# Substitutions in a nanobody designed against a Mesorhizobium DUF6894 protein

The target is a DUF6894 domain-containing protein from an unclassified Mesorhizobium.

Target sequence: MPTFHFHVDNGEFNPDDEGVDLPDLDAARQEAVRAAGEMINDSKRSFWEHMTPWIMNVTDDRNRLLFTLQFAAKVPSGEALYIPRERETKNPPAEASG

Starting nanobody, numbered sequentially along the chain: QVQLQESGGGLVQAGGSLRLSCAASGSLSSFYRMGWYRQAPGKEREFVAAILSSGVTSYADSVKGRFTISRDNAKNTVYLQMNSLKPEDTAVYYCAVKRRDNLSEKYWGQGTQVTVSS

A model of the two together, with the target as the first chain:
Amino acid sequence: MPTFHFHVDNGEFNPDDEGVDLPDLDAARQEAVRAAGEMINDSKRSFWEHMTPWIMNVTDDRNRLLFTLQFAAKVPSGEALYIPRERETKNPPAEASG
Amino acid sequence: QVQLQESGGGLVQAGGSLRLSCAASGSLSSFYRMGWYRQAPGKEREFVAAILSSGVTSYADSVKGRFTISRDNAKNTVYLQMNSLKPEDTAVYYCAVKRRDNLSEKYWGQGTQVTVSS
Repeated sequence: MPTFHFHVDNGEFNPDDEGVDLPDLDAARQEAVRAAGEMINDSKRSFWEHMTPWIMNVTDDRNRLLFTLQFAAKVPSGEALYIPRERETKNPPAEASG
Repeated sequence: QVQLQESGGGLVQAGGSLRLSCAASGSLSSFYRMGWYRQAPGKEREFVAAILSSGVTSYADSVKGRFTISRDNAKNTVYLQMNSLKPEDTAVYYCAVKRRDNLSEKYWGQGTQVTVSS
């Protein structure tokens, strides 16, 4: 079973020297998302205090970078209105006439 | 912070079994990684087994098929079931954890001696 390393940089670098055995890349992607969700949720107060992007770099055991997860927030500097995109319609309504 | 206490070590004949326990002072749900490590005299400490918060497990090649890591969240305890023990498994076994909210720190227990006689 291959070994994957889940390195975290949340303003402080936290290497995963030992890694974890998972059957394949799809399993590594799933575990990365689950672990990131747990870690970010447990750190939600300090995330807002520092506003540093939360980064997970996942490697194989030869330090080849397989993928990166990022979680970040931006706060507008002034008033900003959110204008939603127009919803997609499947079919145009049948039109009356006139 | 986190206090860990191992127990269950002892002297056992080759081929025998032992179960190690690691009692944590807090809830296991606060940990991302819980693991067992061992150190034989004159050797470096080495990884044995780990269980992640997701339940995913990993084992060193030397113990695969013989050792099983597990946990009991209600008792805040991590276990290592060691079967088919060999003299080369003789070591001090340590429990260690990493918290989900502070990955920069690893917390260690005091260790428990396992001695396997031939």

All structures and binding effects described here are computed and would need confirmation by experiment.

## Val56 to Tyr and Asp101 to Lys

This variant looks, in prediction, like a worse binder than its parent, the best design so far, which is therefore retained. In CDR2, Tyr56 keeps valine's contact with the target's Leu22 and also reaches Glu31. In CDR3, Lys101 lies against the target's Asp42, as aspartate did, but forms no salt bridge. These contacts do not explain the decline.

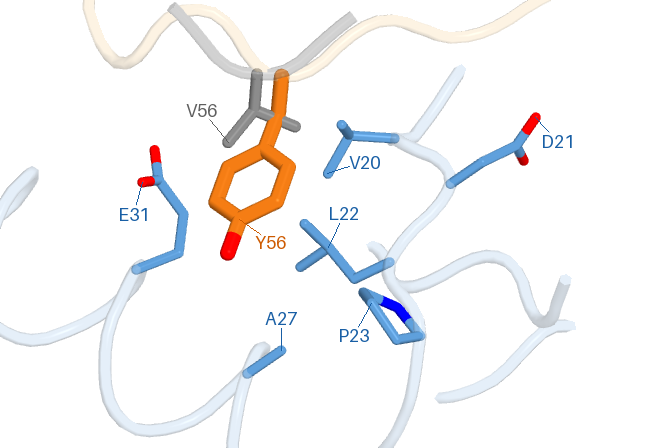
Val56 to Tyr near the target's Leu22 and Glu31, with the old side chain gray, the new one orange and target residues blue. The close-ups each come from a single predicted structure, whose polar contacts are dashed; only those that persist from model to model count as bonds in the text.

## Arg33 to Lys

Versus the parent, this variant is predicted to bind about equally well, and it is not adopted. In CDR1, Arg33 pairs with the target's Glu18 and hydrogen-bonds to the Gly19 backbone, whereas lysine forms salt bridges with Asp16 and Glu18. The binder's Phe47 gains contact with Glu18, while its Ser58 loses Asp21. Either positive side chain seems to suit this acidic loop.

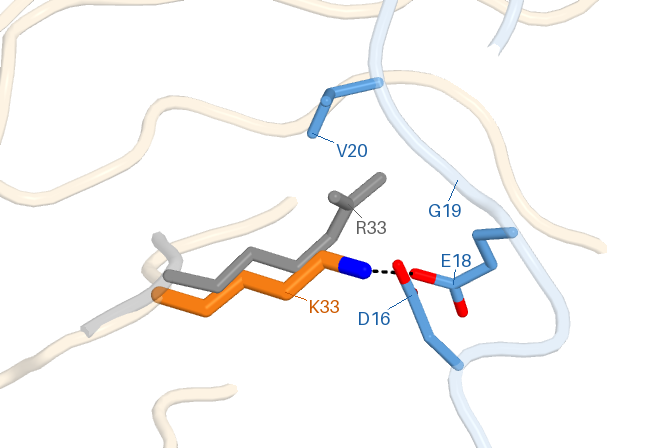
Arg33 to Lys beside the target's Asp16, Glu18 and Gly19.

## Arg33 to His, Ser53 to Lys, Val56 to Met and Lys98 to Val

Together these substitutions greatly diminish predicted binding, and the parent stands. The variant has no reliable modelled position on the target. Histidine, usually neutral, may fail to replace the salt bridge to the target's Glu18, and lysine may be too long where Ser53 bonds to Glu38. Val56 rests on the target's Leu22 and Lys98 only grazes Pro15, but no individual effect can be separated.

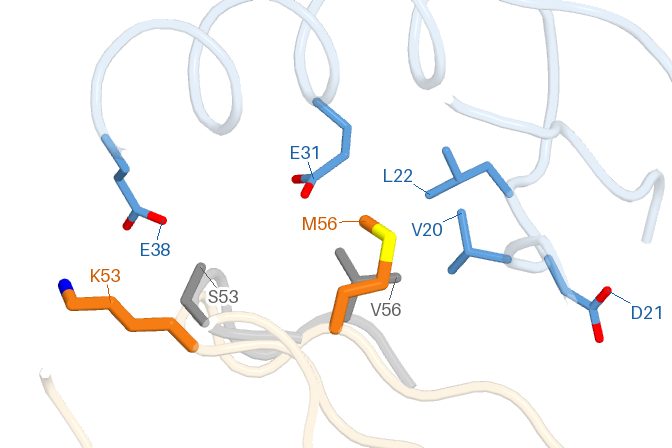
Val56 to Met and Ser53 to Lys near the target's Leu22, Glu31 and Glu38, with the variant laid onto the earlier design's pose.

## Arg100 to Lys

Computed affinity is higher for this variant, which becomes the parent. Both side chains reach from CDR3 to Glu38 and Asp42 on the target's helix, but the salt bridge moves from Asp42 to Glu38. The shorter lysine may place its charge more favorably, enough to outweigh a new approach of the binder's Arg99 to the like-charged Lys44 of the target.

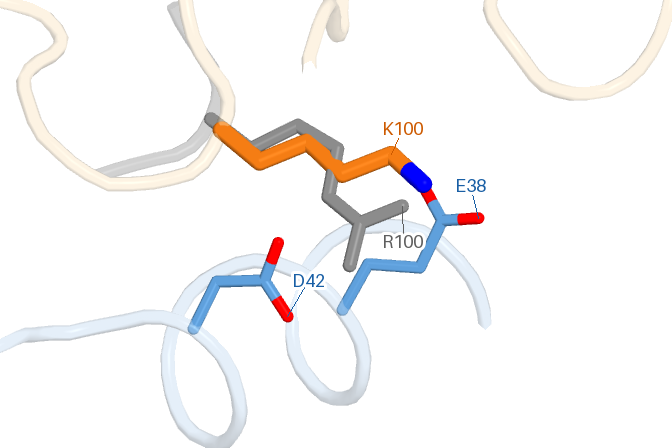
Arg100 to Lys beside the target's Glu38 and Asp42.

## Leu52 to Arg, Ser53 to Pro, Leu103 to Gln and Ser104 to Tyr

This variant looks like a far worse binder in the calculations and is discarded. Its placement is too uncertain to assign contacts. In the parent, Leu52 meets the target's Val20 and Glu31, Ser53 hydrogen-bonds to Arg34 and Glu38, Leu103 rests on Val8, Asn14 and Met39, and the Ser104 backbone bonds to Asn14. Making both leucines polar and removing the Ser53 hydroxyl plausibly weakens CDR2 and CDR3 at once.

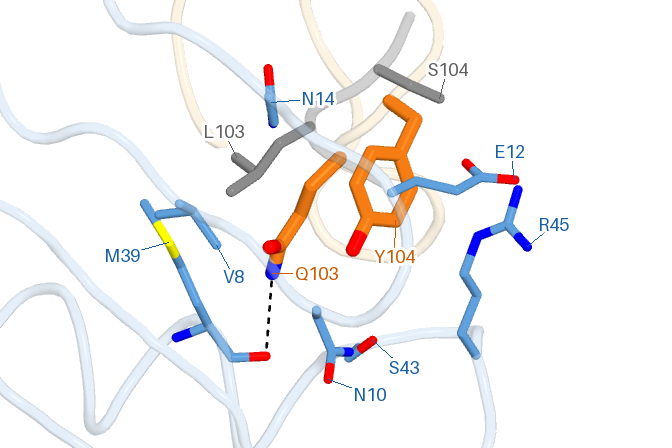
Ser104 to Tyr and Leu103 to Gln near the target's Val8, Glu12, Asn14 and Met39.

## Leu52 to Thr and Thr57 to Asp

Against the parent, this CDR2 variant is expected to be much the weaker binder and is set aside. Thr52 still touches the target's Val20 but no longer reaches Glu31. Asp57, like threonine, only skims the target's Asp21, and the framework residue Lys64 loses its salt bridge to that aspartate. Reduced hydrophobic surface and added negative charge near Asp21 could both contribute.

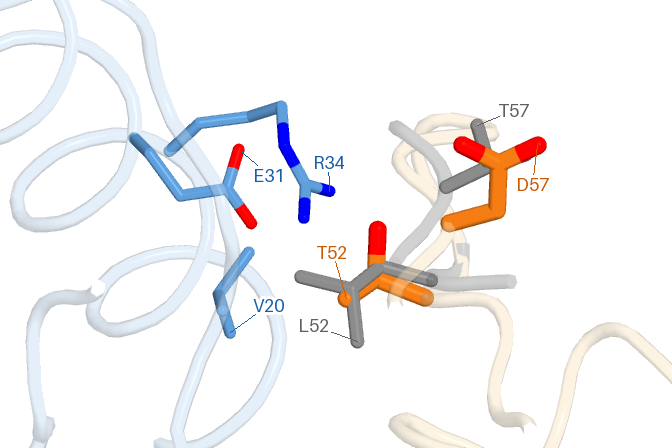
Leu52 to Thr and Thr57 to Asp, shown with the target's Val20, Glu31 and Arg34.

## Ser53 to Gln

This substitution diminishes modelled binding, so serine stays. Its hydroxyl bonds to Arg34 and Glu38 on the target's helix, which glutamine scarcely contacts. The binder's Lys100 gains a salt bridge to Asp42, evidently without compensating. The site seems to need a short polar group that fits close to the helix.

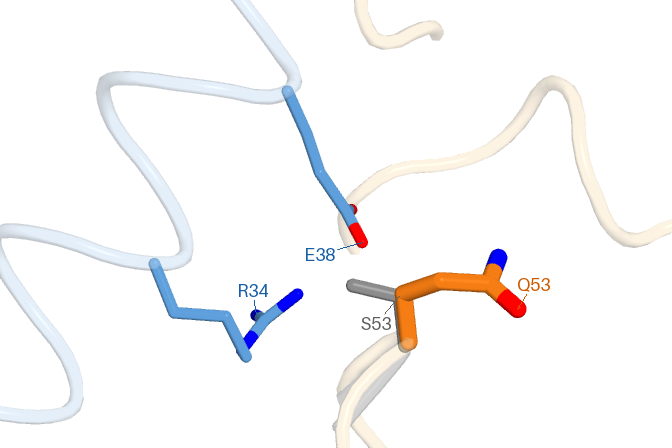
Ser53 to Gln beside the target's Arg34 and Glu38.

## Ser58 to Lys and Asn102 to Asp

Predicted affinity rises with this pair, and both are carried forward. Ser58 touches the target's Val20 and Asp21 and bonds to the Asp21 backbone. Lysine extends along Gly19, Val20 and Asp21, forming a salt bridge with Asp21 and a hydrogen bond with Thr3. In CDR3, Asn102 has no stable contact, and aspartate there approaches the target's like-charged Glu12, so Lys58 is the likelier source of the gain, although this trial does not isolate it.

Nearby contacts also shift. The binder's Thr57 gains a backbone bond to Asp21, Arg33 pairs with Asp16 and Phe47 meets Glu18, while Leu52 loses Glu31 and Lys106 loses Glu18.

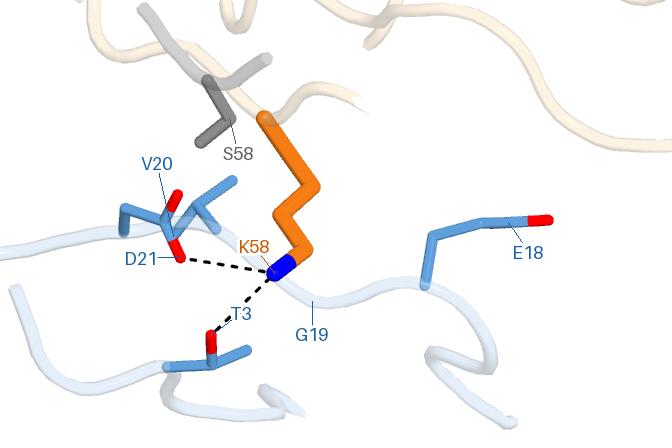
Ser58 to Lys beside the target's Thr3, Gly19, Val20 and Asp21.

## Arg33 to Lys, with Lys58 present

This variant looks neither better nor worse than the parent in predicted binding, and arginine is kept. Arg33 here pairs with the target's Asp16, while lysine pairs with Glu18 as well. The added salt bridge brings no evident benefit, again suggesting that either positive residue serves.

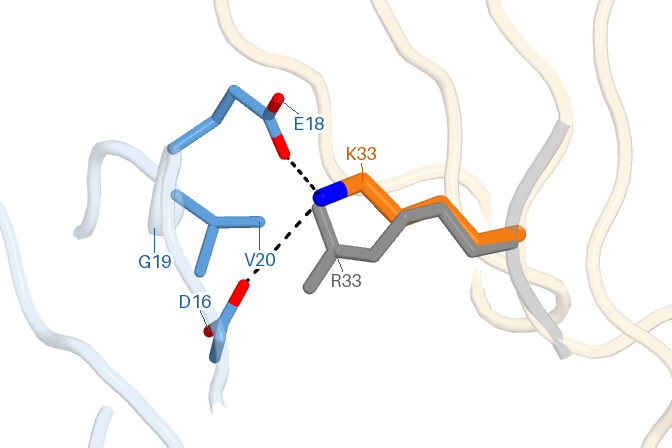
Arg33 to Lys near the target's Asp16 and Glu18.

## Ser54 to Leu and Arg99 to Asn

Relative to the parent, this variant is predicted to be far weaker and is dropped. No dependable binding arrangement emerges. Ser54 in CDR2 hydrogen-bonds to the target's Glu31 and lies against Arg34, where a bulky leucine may fit poorly. Replacing Arg99 in CDR3 should remove repulsion from the target's Lys44, but any benefit is hidden in the combination.

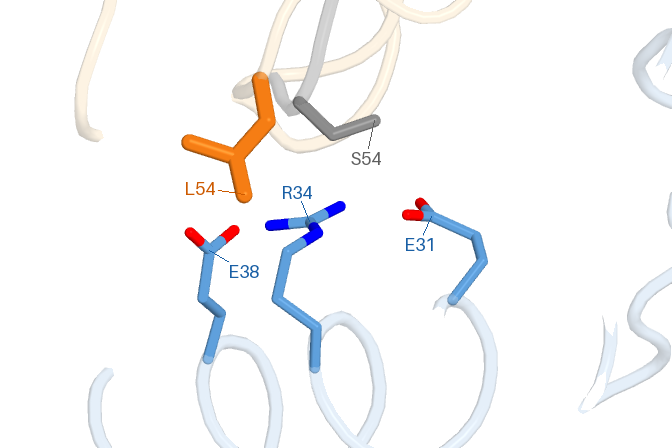
Ser54 to Leu near the target's Glu31, Arg34 and Glu38.

## Ser54 to Gly and Ser104 to Leu

Computed binding is reduced by these substitutions, leaving the parent unchanged. Gly54 gives up the hydrogen bond to the target's Glu31 and hardly touches Arg34. Leu104 preserves the backbone bond to Asn14 and adds contact with Glu12 and Asn14, while the binder's Asp101 loses Ser43. Leucine may be ill suited to this polar loop, though either substitution could be responsible.

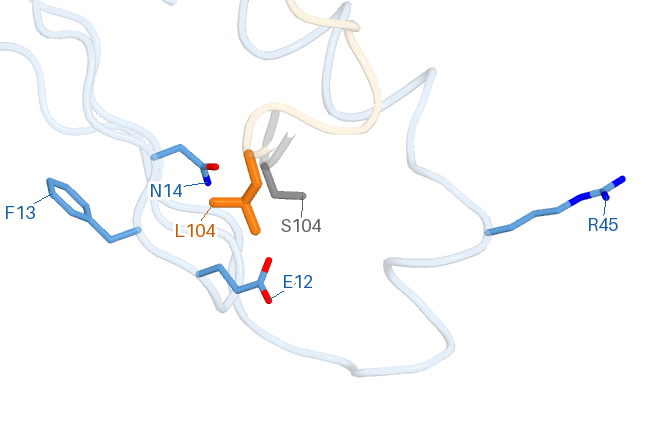
Ser104 to Leu beside the target's Glu12, Phe13 and Asn14.

## Arg33 to Lys, Ser54 to Gly, Val56 to Ala and Glu105 to Lys

Modelled affinity is higher for this combination, which becomes the parent. Lys33 adds the target's Glu18 to the existing pairing with Asp16. Gly54 only brushes Glu31 and Arg34, and Ala56 keeps Val20 but loses Leu22. Position 105 in CDR3 makes no lasting contact as either residue. The binder's Tyr37 and Lys58 lose close packing with Glu18 and Asp21, respectively.

The contacts offer little explanation for the gain, especially as Lys33 alone made no clear difference. Smaller side chains may help CDR2 settle, or the charge reversal may suit the acidic target from a distance. The Ser54 hydrogen bond, at least, appears dispensable here.

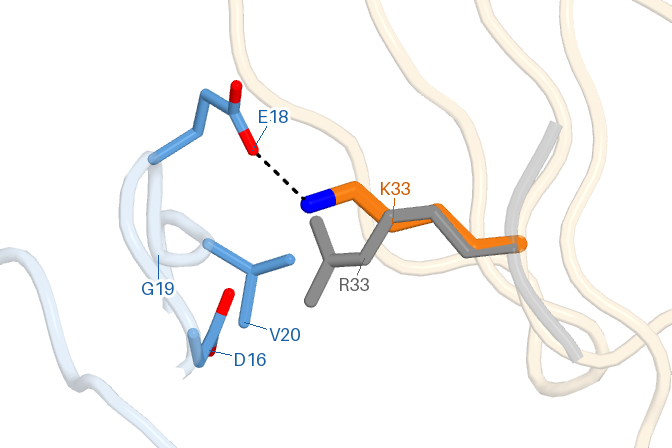
Arg33 to Lys with the target's Asp16, Glu18, Gly19 and Val20.

## Lys58 to Ser

This reversion looks like a worse binder in prediction, so lysine remains. Serine bonds only to the backbone of the target's Gly19, giving up the Asp21 salt bridge, the Thr3 hydrogen bond and the packing along the loop. The binder's Ala56 also loses Val20. As a lone substitution, it supports a real contribution from Lys58 in the model, probably through both reach and charge.

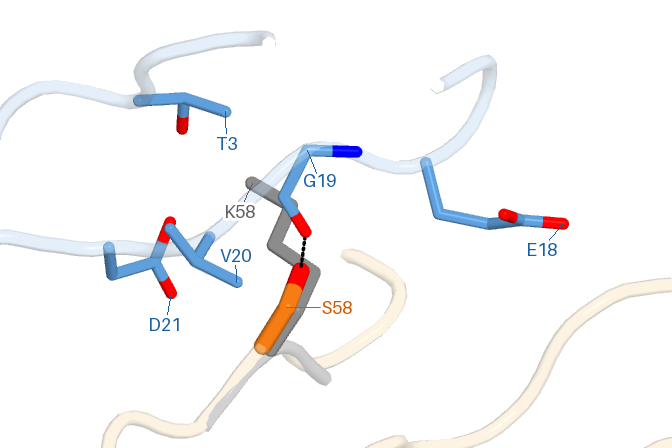
Lys58 to Ser beside the target's Thr3, Gly19, Val20 and Asp21.

## Asp101 to Tyr and Leu103 to Tyr

Compared with the parent, this CDR3 variant is expected to bind more weakly and is not kept. Asp101 lies along the target's Asp42, Ser43 and Lys44, while tyrosine retains only Asp42, adding a backbone hydrogen bond to it. Tyr103 meets Val8, Asn14 and Met39, just as leucine does. The rings thus reach no new partners, and relief of the repulsion between the binder's Arg99 and Lys44 does not rescue the variant.

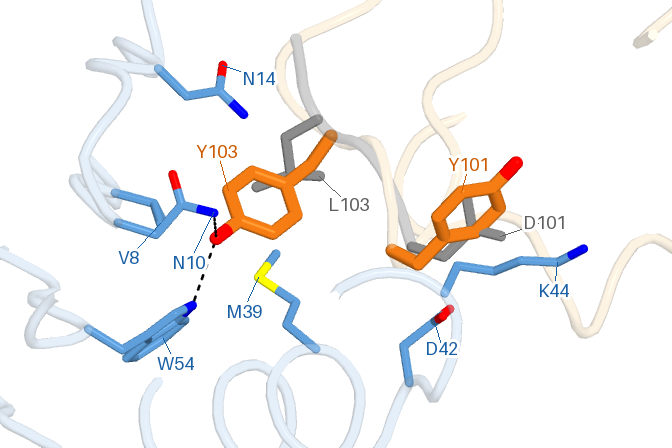
Leu103 to Tyr and Asp101 to Tyr near the target's Val8, Asn14, Met39, Asp42 and Lys44.

## Tyr32 to Glu and Ser53 to Asp

These substitutions lower predicted binding and are not adopted. In CDR1, Tyr32 covers Ala35 and Met39 on the target's helix, and glutamate keeps only Met39. Both new carboxylates pair with the target's Arg34, but both lie near Glu38, and Glu32 also approaches Glu31. The binder's Asp101 loses Ser43 and Lys44. Repulsion and lost packing probably outweigh the attraction to an arginine flanked by acids.

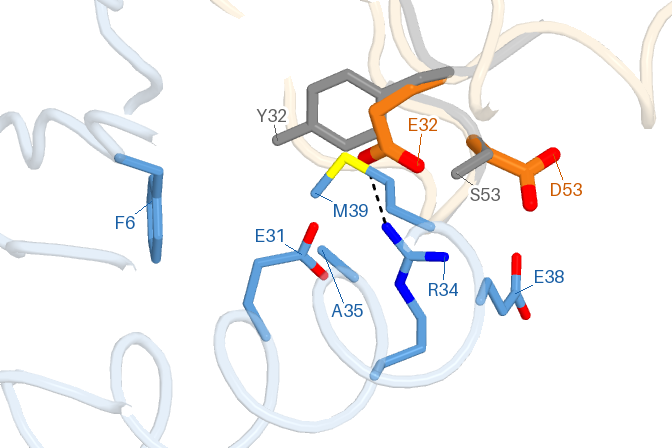
Tyr32 to Glu and Ser53 to Asp near the target's Glu31, Arg34, Ala35, Glu38 and Met39.

## Ser53 to Asn, Ala56 to Val, Lys100 to Tyr and Asp101 to Gly

Computed affinity is far lower for this variant, and the parent is retained. Asn53 loses the hydrogen bonds to the target's Arg34 and Glu38, as glutamine did. Tyr100 trades the Glu38 salt bridge for a hydrogen bond and reaches Met39. Gly101 replaces packing along Asp42 to Lys44 with a backbone bond to Asp42, and the binder's Tyr32 loses Ala35. Val56 adds contact with Leu22 and Glu31, and the binder's Lys106 regains Glu18, but the losses along the helix plausibly dominate.

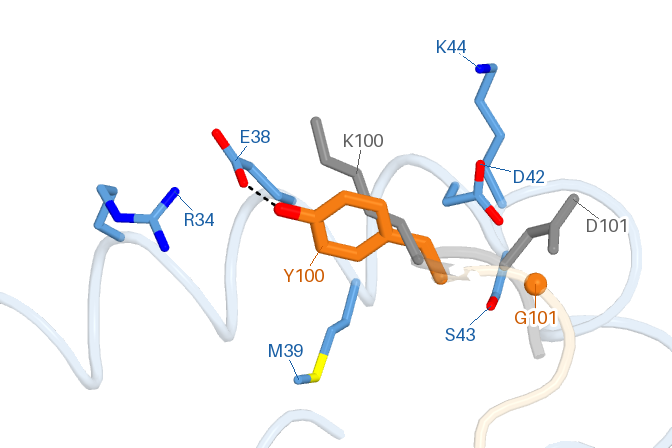
Lys100 to Tyr and Asp101 to Gly near the target's Glu38, Met39, Asp42, Ser43 and Lys44.

## The final design and what the target favors

The best design carries Lys33, Gly54, Ala56, Lys58, Lys100, Asp102 and Lys105. It is predicted to bind far better than the starting nanobody, with a confidently modelled interface.

Final sequence: QVQLQESGGGLVQAGGSLRLSCAASGSLSSFYKMGWYRQAPGKEREFVAAILSGGATKYADSVKGRFTISRDNAKNTVYLQMNSLKPEDTAVYYCAVKRKDDLSKKYWGQGTQVTVSS

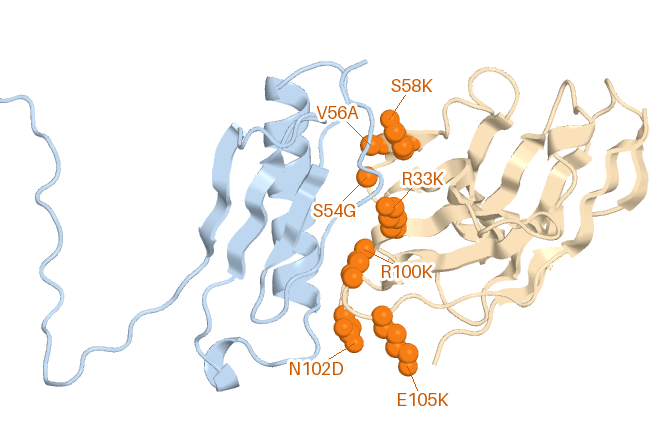
The final complex, with the target pale blue, the binder pale orange and side chains that differ from the start as orange spheres.

The predictions favor well-placed positive charge against the target's acidic loop. Lysine or arginine at binder position 33 serves Asp16 and Glu18, while Lys58 and Lys64 pair with Asp21. The binder's Tyr37 and Phe47 support Glu18, and Thr57 bonds to the Asp21 backbone. Along the target's helix, lysine is preferred to arginine at position 100, facing Glu38, and a small serine at 53 links Arg34 and Glu38.

Hydrophobic contacts complete the interface, with the binder's Tyr32 on Ala35 and Met39, Leu103 on Val8 and Met39, and Leu52 and Ala56 on Val20. The Ser104 backbone holds the target's Asn14, and Asp101 lies along Asp42 to Lys44. The support for retaining these residues comes from combined substitutions and is less direct.

The predictions disfavor a longer amide at position 53 and a return to serine at 58. More tentatively, they argue against bulky residues at 54 and 56, polar replacements for the leucines, tyrosines at 100, 101 and 103, and new acids facing the target's Glu31, Glu38 or Asp21.